Mutating an antibody Fv against an IrrE N-terminal-like domain

The target is an IrrE N-terminal-like domain-containing protein from Bacillales.

Target sequence: MPNEIKVGGMIYSVVEKEAVIIDDDRNHAGKCNYTECQIELLSSLNPLRKEQTFFHELTHAILYEAGYMYDEHDEDLVDRFAIVAHQVFKDNWSNDVAVDVTMTYGGEEVSRKVHVTGSRL

Starting Fv, numbered sequentially along each chain: VH: QVQLVQSGAEVKKPGASVKVSCKASGYTLKEAATHWVRQAPGQGLEWMGETLPGRGFATYNEKFKGKATMTRDTSTSTAYMELSSLRSEDTAVYYCTISVGGLGSGTYWGQGTLVTVSS VL: DIVMTQTPLSLSVTPGQPASISCRSSQSIVAENGITFIEWYLQKPGQSPKLLIYKLSNRFSGVPDRFSGSGSGTGFTLKISRVEAEDVGVYYCFQGLRIPLTFGGGTKLEIK

The two are predicted to dock like this:
């Protein structure tokens, strides 16, 4: 998981916790804190469930930064959207690619290897 | 009135599987964490894992990872725990419990299901 | 894993007298919001465990007020101000904060 993610003009920190607490209740997989710009994930989730939870909370952050108040976030919509958004990201994001870049200057070829890195969540 | 009613006692041979059910009435399982606790004969209580509210994701005591699979069906208000590759040391009473509204982790308890594993 | 250590292992009490059971956690079970996730359970002979105390000192509905929980840091106590015959059983402390959630080893209460 990333340590931070930029959402609109804000930077949200991403932290794993042994307990995620909302309203004095520890029974939560994740939490989006809009005031502190922090996404919390339950560290004991298996890796794929942790990724699903990250996208769920990221969807809340996106909606909030788009101007929807937290009480306007339909949890069923958020969950369904987050499931597909997660898959879109996984299906379309490439890993590191090394490419050769060749340029000609004054009739002379100059070659250099450049590592192109895709961002990961 | 909240009640948890578990499936009946089971006798199994080593290597078999068992699926224990836990039916809740008087409360919605979608909004409760469900925990599973075992008690071997003459021994204390041991937490095995839970399913969280909402999407029902499971978190396990590492000791039971790969041994136990915890699921639930909110439409029938029933939680399940499946134990695979049973051994004689898996002989125990297995309890389901639910955590309600920030009260205790075991707010209400099922009656327990004895699973006996013998040759 | 957080180890919950209960003392004593067994307790024999004359009816009407107080009883005190101690529980110590190997790590803090105080959440960032200040909530202490210590719980106490009673398992009467032949029965499922039942909740007595949650979040350090809150009695669950229907639990007599002779039961009280207290503590700070890593040390916790369940007190019974006047033991009655119906209080016989095994008492467990429990930390409900950090996975894996853990019980203490149990304290058997008997009547003298």
């Amino acid at each position: 998981m990333p340590n931070e993610i930029k959402v609109g003009g804000m930077i949200y920190s991403v932290v794993e916790k042994e307990a995620v607490i909302i309203d004095d209740d520890r029974n939560h997989a994740g939490k989006c804190n809009y005031t502190e710009c922090q996404i919390e994930l339950l560290s004991s989730l298996n890796p794929l469930r942790k990724e699903q939870t990250f996208f769920h909370e990221l969807t809340h952050a996106i909606l909030y930064e788009a101007g929807y108040m937290y009480d306007e976030h339909d949890e069923d919509l958020v969950d369904r959207f987050a499931i597909v958004a997660h898959q879109v990201f996984k299906d379309n994001w490439s890993n590191d690619v090394a490419v050769d870049v060749t340029m000609t200057y004054g009739g002379e070829e100059v070659s250099r290897k450049v590592h192109v890195t895709g961002s990961r969540l | 009135q909240v009640q948890l009613v578990q499936s009946g006692a089971e006798v199994k041979k080593p290597g078999a599987s068992v699926k224990v059910s836990c039916k809740a009435s008087g409360y919605t399982l979608k909004e409760a964490a469900t925990h599973w606790v075992r008690q071997a004969p003459g021994q204390g209580l041991e937490w095995m894992g839970e399913t969280l509210p909402g999407r029902g994701f499971a978190t396990y005591n590492e000791k039971f990872k790969g041994k136990a699979t915890m699921t639930r069906d909110t439409s029938t208000s029933t939680a399940y725990m499946e134990l695979s590759s049973l051994r004689s040391e898996d002989t125990a009473v297995y309890y389901c419990t639910i955590s309600v509204g920030g009260l205790g982790s075991g707010t209400y308890w099922g009656q327990g299901t004895l699973v006996t594993v013998s040759s | 894993d957080i180890v919950m250590t209960q003392t004593p292992l067994s307790l024999s009490v004359t009816p009407g007298q107080p009883a005190s059971i101690s529980c110590r956690s190997s790590q803090s079970i105080v959440a960032e919001n200040g909530i202490t996730f210590i719980e106490w359970y009673l398992q009467k002979p032949g029965q499922s465990p039942k909740l007595l105390i949650y979040k350090l000192s809150n009695r669950f509905s229907g639990v007599p007020d002779r039961f009280s929980g207290s503590g700070s840091g890593t040390g916790f106590t369940l007190k019974i101000s006047r033991v009655e015959a119906e209080d016989v059983g095994v008492y467990y402390c429990f930390q409900g904060l950090r996975i894996p959630l853990t019980f203490g080893g149990g304290t058997k209460l008997e009547i003298k």

All structures and binding effects here are model predictions, and experiments might show something different.

Problem: The starting Fv is the first reference, the design to beat. Its heavy-chain Gly54 has no steady target contact. What does G54R do?

Solution: Predicted affinity is about unchanged, and the reference stays. Arg54 hydrogen-bonds to target His28, with no evident benefit.

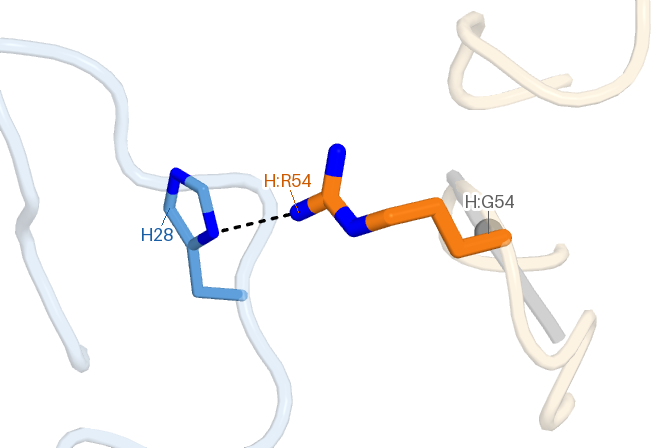
Heavy-chain G54R near target His28, with the old side chain gray, the new one orange and target residues blue. The close-ups each come from a single predicted structure, whose polar contacts are dashed; only those that persist from model to model count as bonds in the text.

Problem: Heavy-chain Glu50 forms a salt bridge with target Arg26, heavy-chain Leu52 lies against target Asn27 and Ala29, and light-chain Phe37 against target Ile21 and Arg26. How does heavy-chain E50V + L52I with light-chain F37V fare?

Solution: It comes out far behind in the prediction, with no reliable bound structure. Removing both a charge partner and an aromatic neighbour of Arg26 may be responsible, but no mutation is isolated.

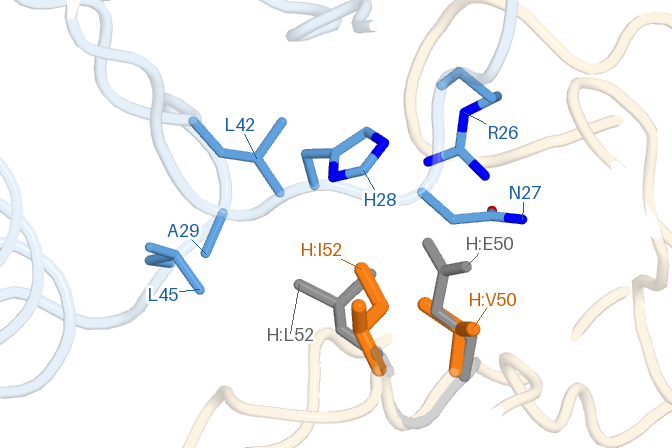
Heavy-chain E50V + L52I, laid onto the reference pose, with target Arg26, Asn27 and Ala29.

Problem: Heavy-chain Gly54 lacks a steady partner, heavy-chain Gly102 grazes target Asp25, and light-chain Ile35 rests on target Asp24. What follows from heavy-chain G54R + G102D with light-chain I35V?

Solution: Predicted affinity increases, and this design becomes the reference. Arg54 brushes target Glu75, Val35 only grazes Asp24, and Asp102 sits against Asp24 despite their like charges. Light-chain Lys55 trades a hydrogen bond to the Asp24 backbone for a salt bridge, which may offset the repulsion. No single mutation can take the credit.

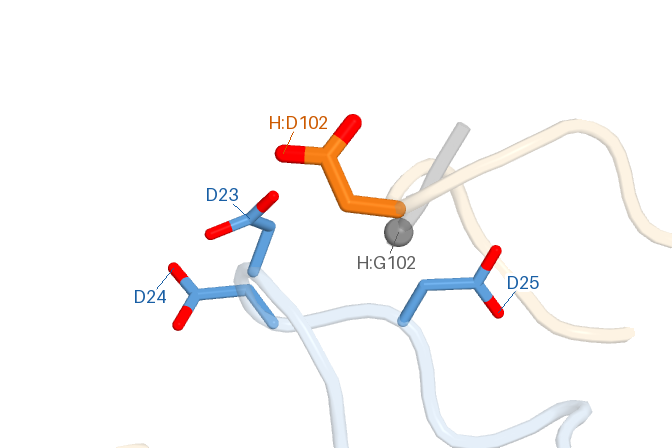
Heavy-chain G102D with target Asp23, Asp24 and Asp25.

Problem: Heavy-chain Ser99, in CDR-H3, hydrogen-bonds to target Asn27. What happens with S99R?

Solution: Predicted affinity decreases sharply. Arg99 gains a salt bridge with target Asp25 and a hydrogen bond to the Asp24 backbone, but loses the Asn27 bond. This site probably suits a small polar residue better than a bulky one.

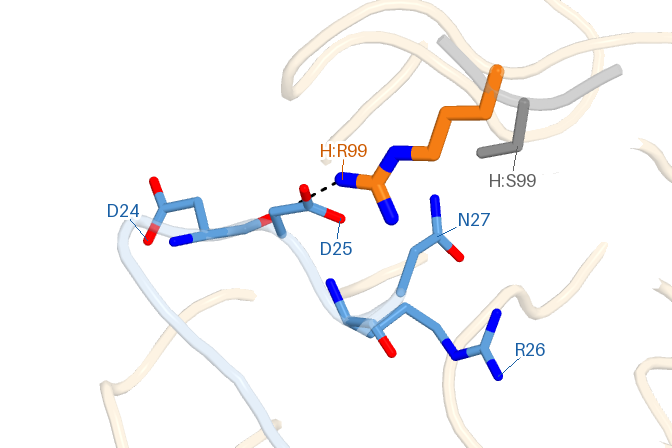
Heavy-chain S99R with target Asp24, Asp25 and Asn27.

Problem: Heavy-chain Thr59, in CDR-H2, rests against target Ser44 and Leu45. How does T59V compare?

Solution: The prediction is about level, so Thr59 stays. Valine lightly touches both residues and target Leu42, and its similar size may make the exchange neutral.

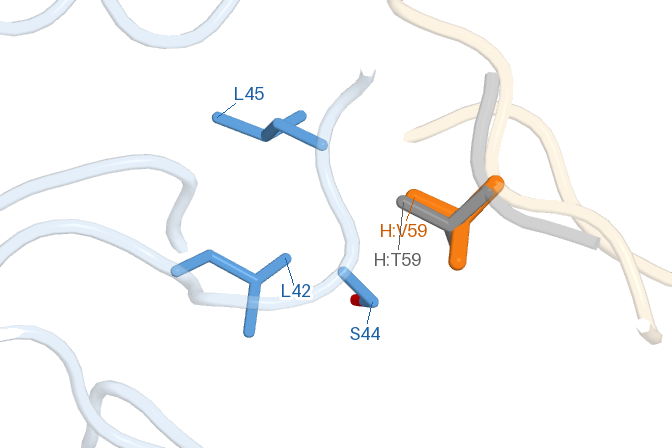
Heavy-chain T59V with target Leu42, Ser44 and Leu45.

Problem: Heavy-chain Leu52, in CDR-H2, contacts target Asn27 and Ala29. What does L52F do?

Solution: The design comes out ahead in the prediction and becomes the reference. Phe52 keeps both contacts and adds target His28 and Leu42, while heavy-chain Arg55 gains a hydrogen bond to target Thr53. The larger ring likely covers this surface more fully.

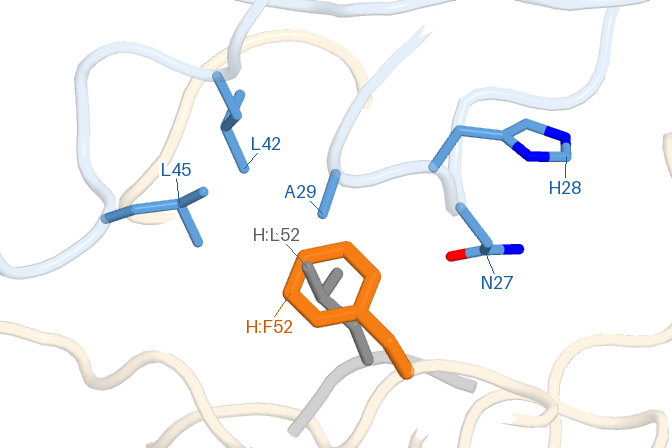
Heavy-chain L52F with target Asn27, His28, Ala29 and Leu42.

Problem: Light-chain Asn33, in CDR-L1, hydrogen-bonds to target Asp24. What is the effect of N33R?

Solution: Predicted affinity decreases. Arg33 finds no lasting partner, and heavy-chain Asp102 and light-chain Phe37 lose their packing against Asp24. A short, well-placed amide seems more useful here than a long side chain of complementary charge.

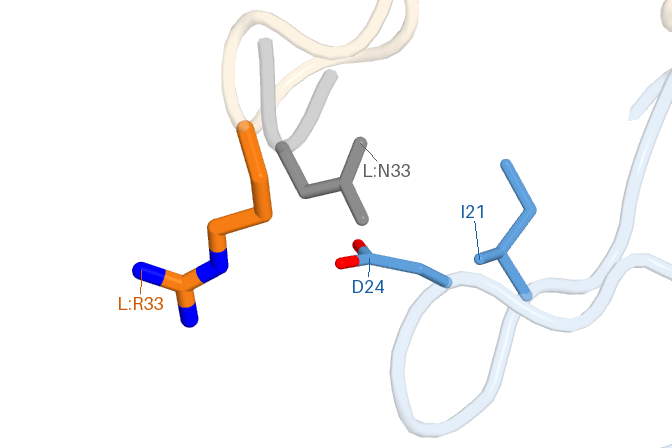
Light-chain N33R with target Ile21 and Asp24.

Problem: Heavy-chain Pro53, in CDR-H2, lies against target Asn27. How does P53K fare?

Solution: Predicted affinity holds about steady, and Pro53 stays. Lys53 forms a salt bridge with target Asp25, perhaps just repaying the lost packing.

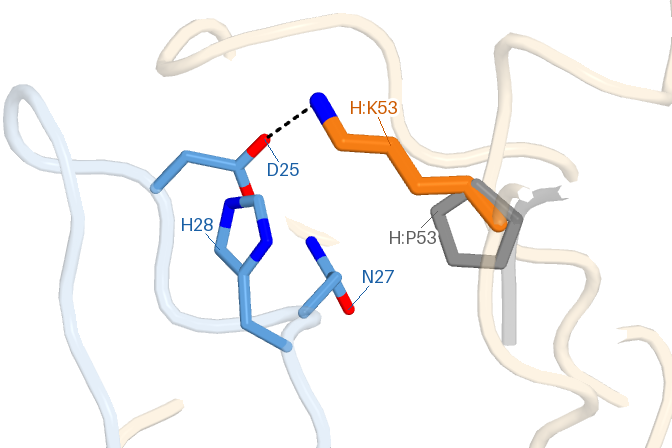
Heavy-chain P53K with target Asp25, Asn27 and His28.

Problem: Heavy-chain Arg55, in CDR-H2, touches target Thr53, His56 and Asp79, with a hydrogen bond to Thr53 and a salt bridge to Asp79. What does R55T do?

Solution: This design falls behind in the prediction. Thr55 makes no stable contact, probably because it is too short to reach these helical residues.

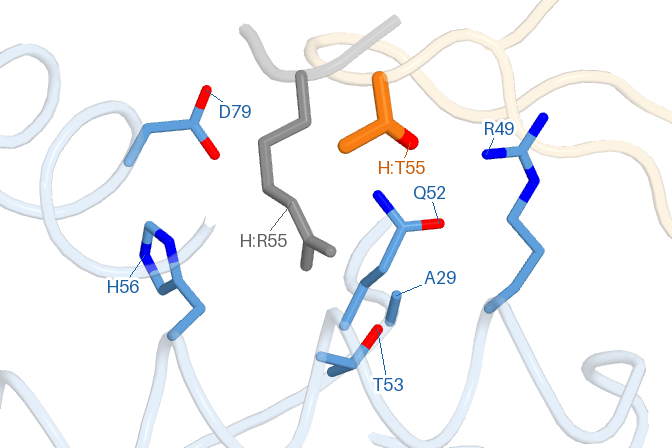
Heavy-chain R55T with target Thr53, His56 and Asp79.

Problem: Heavy-chain Gly101, in CDR-H3, skims target Asp25 and Asn27. What follows from G101L?

Solution: Predicted affinity decreases. Leucine still only skims them, while target Asp24 loses its salt bridge with light-chain Lys55 and its packing with heavy-chain Asp102. Glycine may permit a loop shape that supports those contacts.

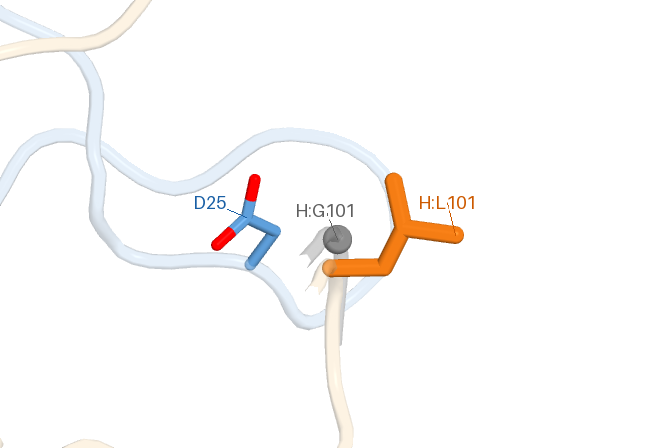
Heavy-chain G101L with target Asp25.

Problem: Heavy-chain Thr59 now only brushes target Ser44. How does T59Q compare?

Solution: The two designs roughly tie in the prediction, so the reference stands. Gln59 hydrogen-bonds to Ser44, but may gain little over bonding to water.

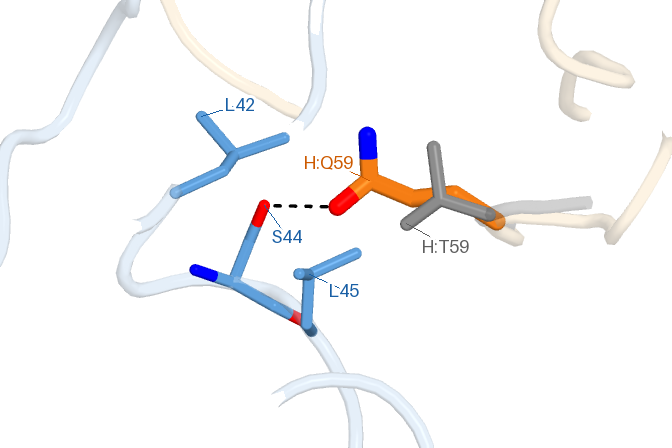
Heavy-chain T59Q with target Leu42, Ser44 and Leu45.

Problem: Heavy-chain Asp102 sits against the like-charged target Asp24. What happens with D102F?

Solution: It comes out behind in the prediction. Phe102 still contacts Asp24, but light-chain Lys55 loses its salt bridge there and light-chain Phe37 its packing. That network may be worth more than relieving the repulsion.

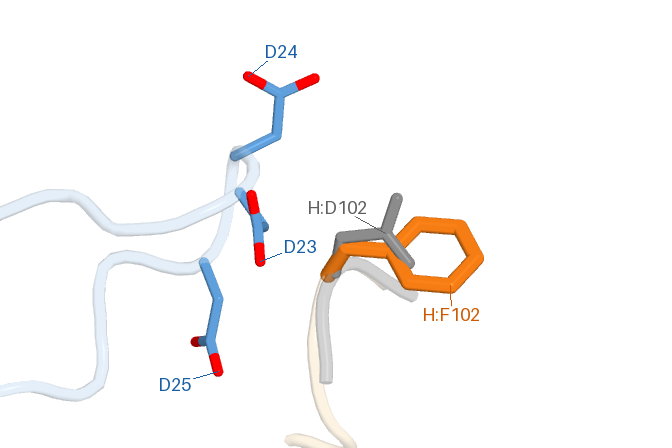
Heavy-chain D102F with target Asp23, Asp24 and Asp25.

Problem: Heavy-chain Arg55 still engages target Thr53, His56 and Asp79. What is the effect of R55L?

Solution: Predicted affinity decreases. Leu55 lies against target Asp79 and Ile83, and heavy-chain Arg54 takes over the Asp79 salt bridge. A purely nonpolar side chain may be a poor neighbour for that carboxylate.

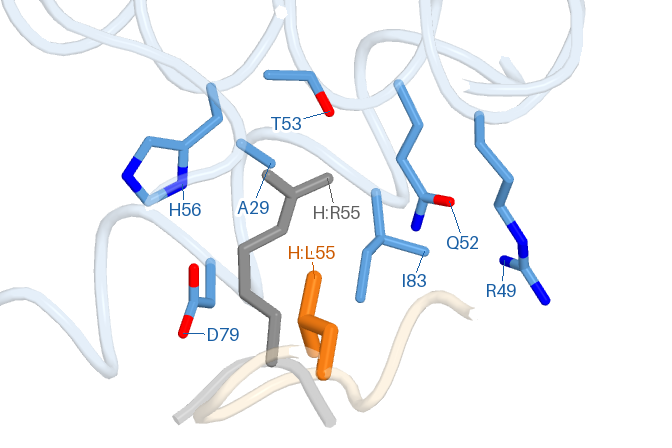
Heavy-chain R55L with target Thr53, His56, Asp79 and Ile83.

Problem: Heavy-chain Ala33, in CDR-H1, and heavy-chain Pro53 both rest on target Asn27. How does A33G + P53K fare?

Solution: The pair comes out ahead in the prediction, giving a new reference. Lys53 forms a salt bridge with target Asp25 and hydrogen-bonds to both the side chain and backbone of Asn27. Heavy-chain Glu50 and the Thr51 backbone also bond to Asn27, while heavy-chain Ser99 lets go. Since P53K alone is neutral, Gly33, which just grazes Asn27, probably makes room for this arrangement.

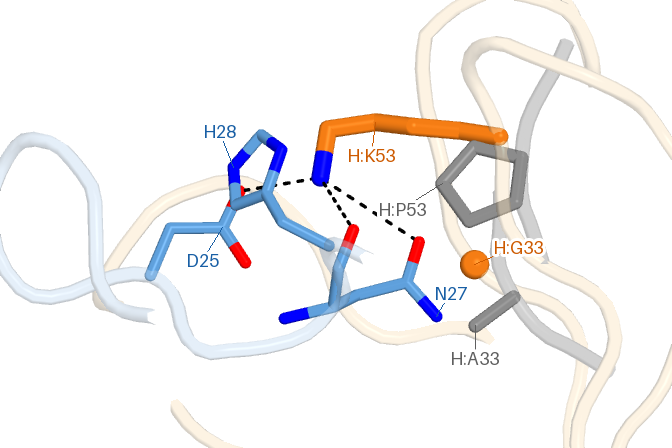
Heavy-chain A33G + P53K with target Asp25, Asn27 and His28.

Problem: Heavy-chain Glu50 pairs with target Arg26 and hydrogen-bonds to Asn27, while light-chain Arg98 forms a salt bridge with target Glu18. What does heavy-chain E50D + light-chain R98I do?

Solution: Predicted affinity decreases. The shorter Asp50 keeps the Arg26 salt bridge but loses Asn27, and heavy-chain Lys53 loses part of its bonding to Asn27 too. Ile98 touches Glu18 without pairing charges. Either mutation could be responsible.

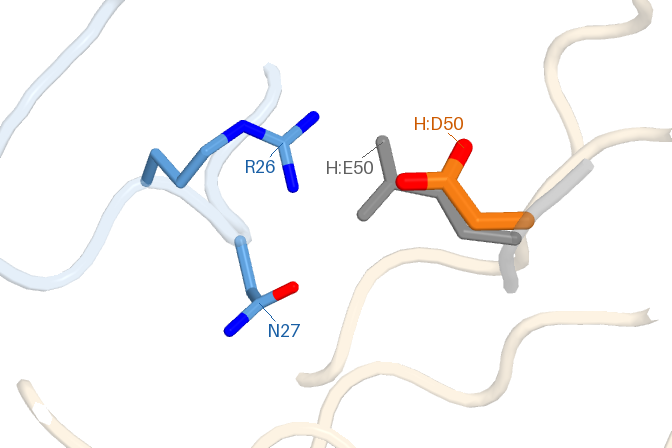
Heavy-chain E50D with target Arg26 and Asn27.

Problem: Heavy-chain Arg55 retains its contacts with target Thr53, His56 and Asp79. What follows from R55Q?

Solution: Predicted affinity increases, and the mutation is kept. Gln55 retains only the packing against Asp79, while heavy-chain Phe57 regains target Gln52, as it also does with R55T and R55L. The contacts therefore do not explain the gain. Glutamine may combine reach and polarity that those two cannot, although they are tested on an earlier reference.

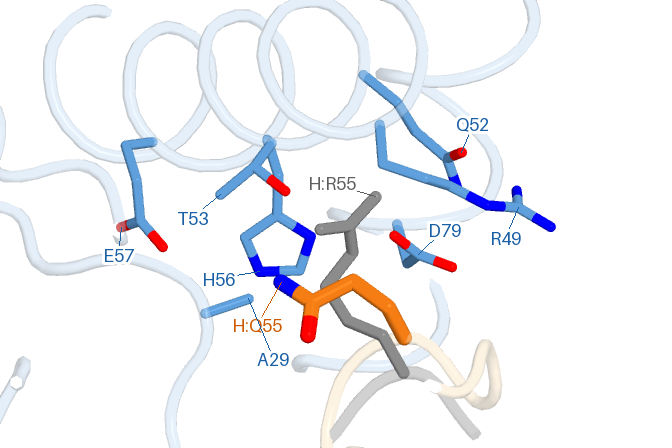
Heavy-chain R55Q with target Gln52, Thr53, His56 and Asp79.

This last design is the best overall, far ahead of the start in the prediction. It carries heavy-chain A33G + L52F + P53K + G54R + R55Q + G102D and light-chain I35V.

Final sequence: VH: QVQLVQSGAEVKKPGASVKVSCKASGYTLKEAGTHWVRQAPGQGLEWMGETFKRQGFATYNEKFKGKATMTRDTSTSTAYMELSSLRSEDTAVYYCTISVGDLGSGTYWGQGTLVTVSS VL: DIVMTQTPLSLSVTPGQPASISCRSSQSIVAENGVTFIEWYLQKPGQSPKLLIYKLSNRFSGVPDRFSGSGSGTGFTLKISRVEAEDVGVYYCFQGLRIPLTFGGGTKLEIK

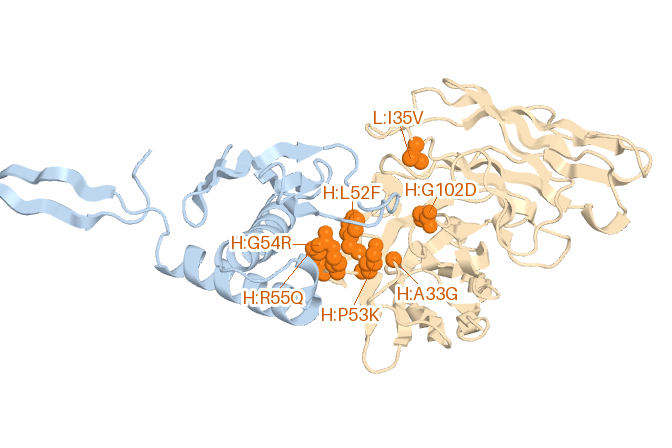
The final complex, with the target pale blue, the binder pale orange and side chains that differ from the start as orange spheres.

The predictions favor a binder that surrounds the target loop from Asp24 to Ala29. On the heavy chain, this means a glutamate at 50 that reaches both target Arg26 and Asn27, an aromatic ring at 52, and Lys53 together with Gly33. Target Asp24 is held by light-chain Asn33, Phe37 and Lys55, with heavy-chain Asp102 alongside. Toward the target helices, glutamine is the favored residue of those tried at heavy-chain 55. Heavy-chain Arg54, though neutral when tried alone, ends up in salt bridges with target Glu57 and Glu75. Heavy-chain 59 tolerates valine or glutamine without benefit.

The predictions disfavor bulky replacements at heavy-chain 99, 101 and 102, threonine or leucine at heavy-chain 55, and arginine at light-chain 33. Designs that trim the partners of target Arg26 also fall behind, though only in combinations that leave the cause open. Despite the loop's acidity, adding positive charge is not enough to raise predicted affinity, and a new contact has to be weighed against those it displaces.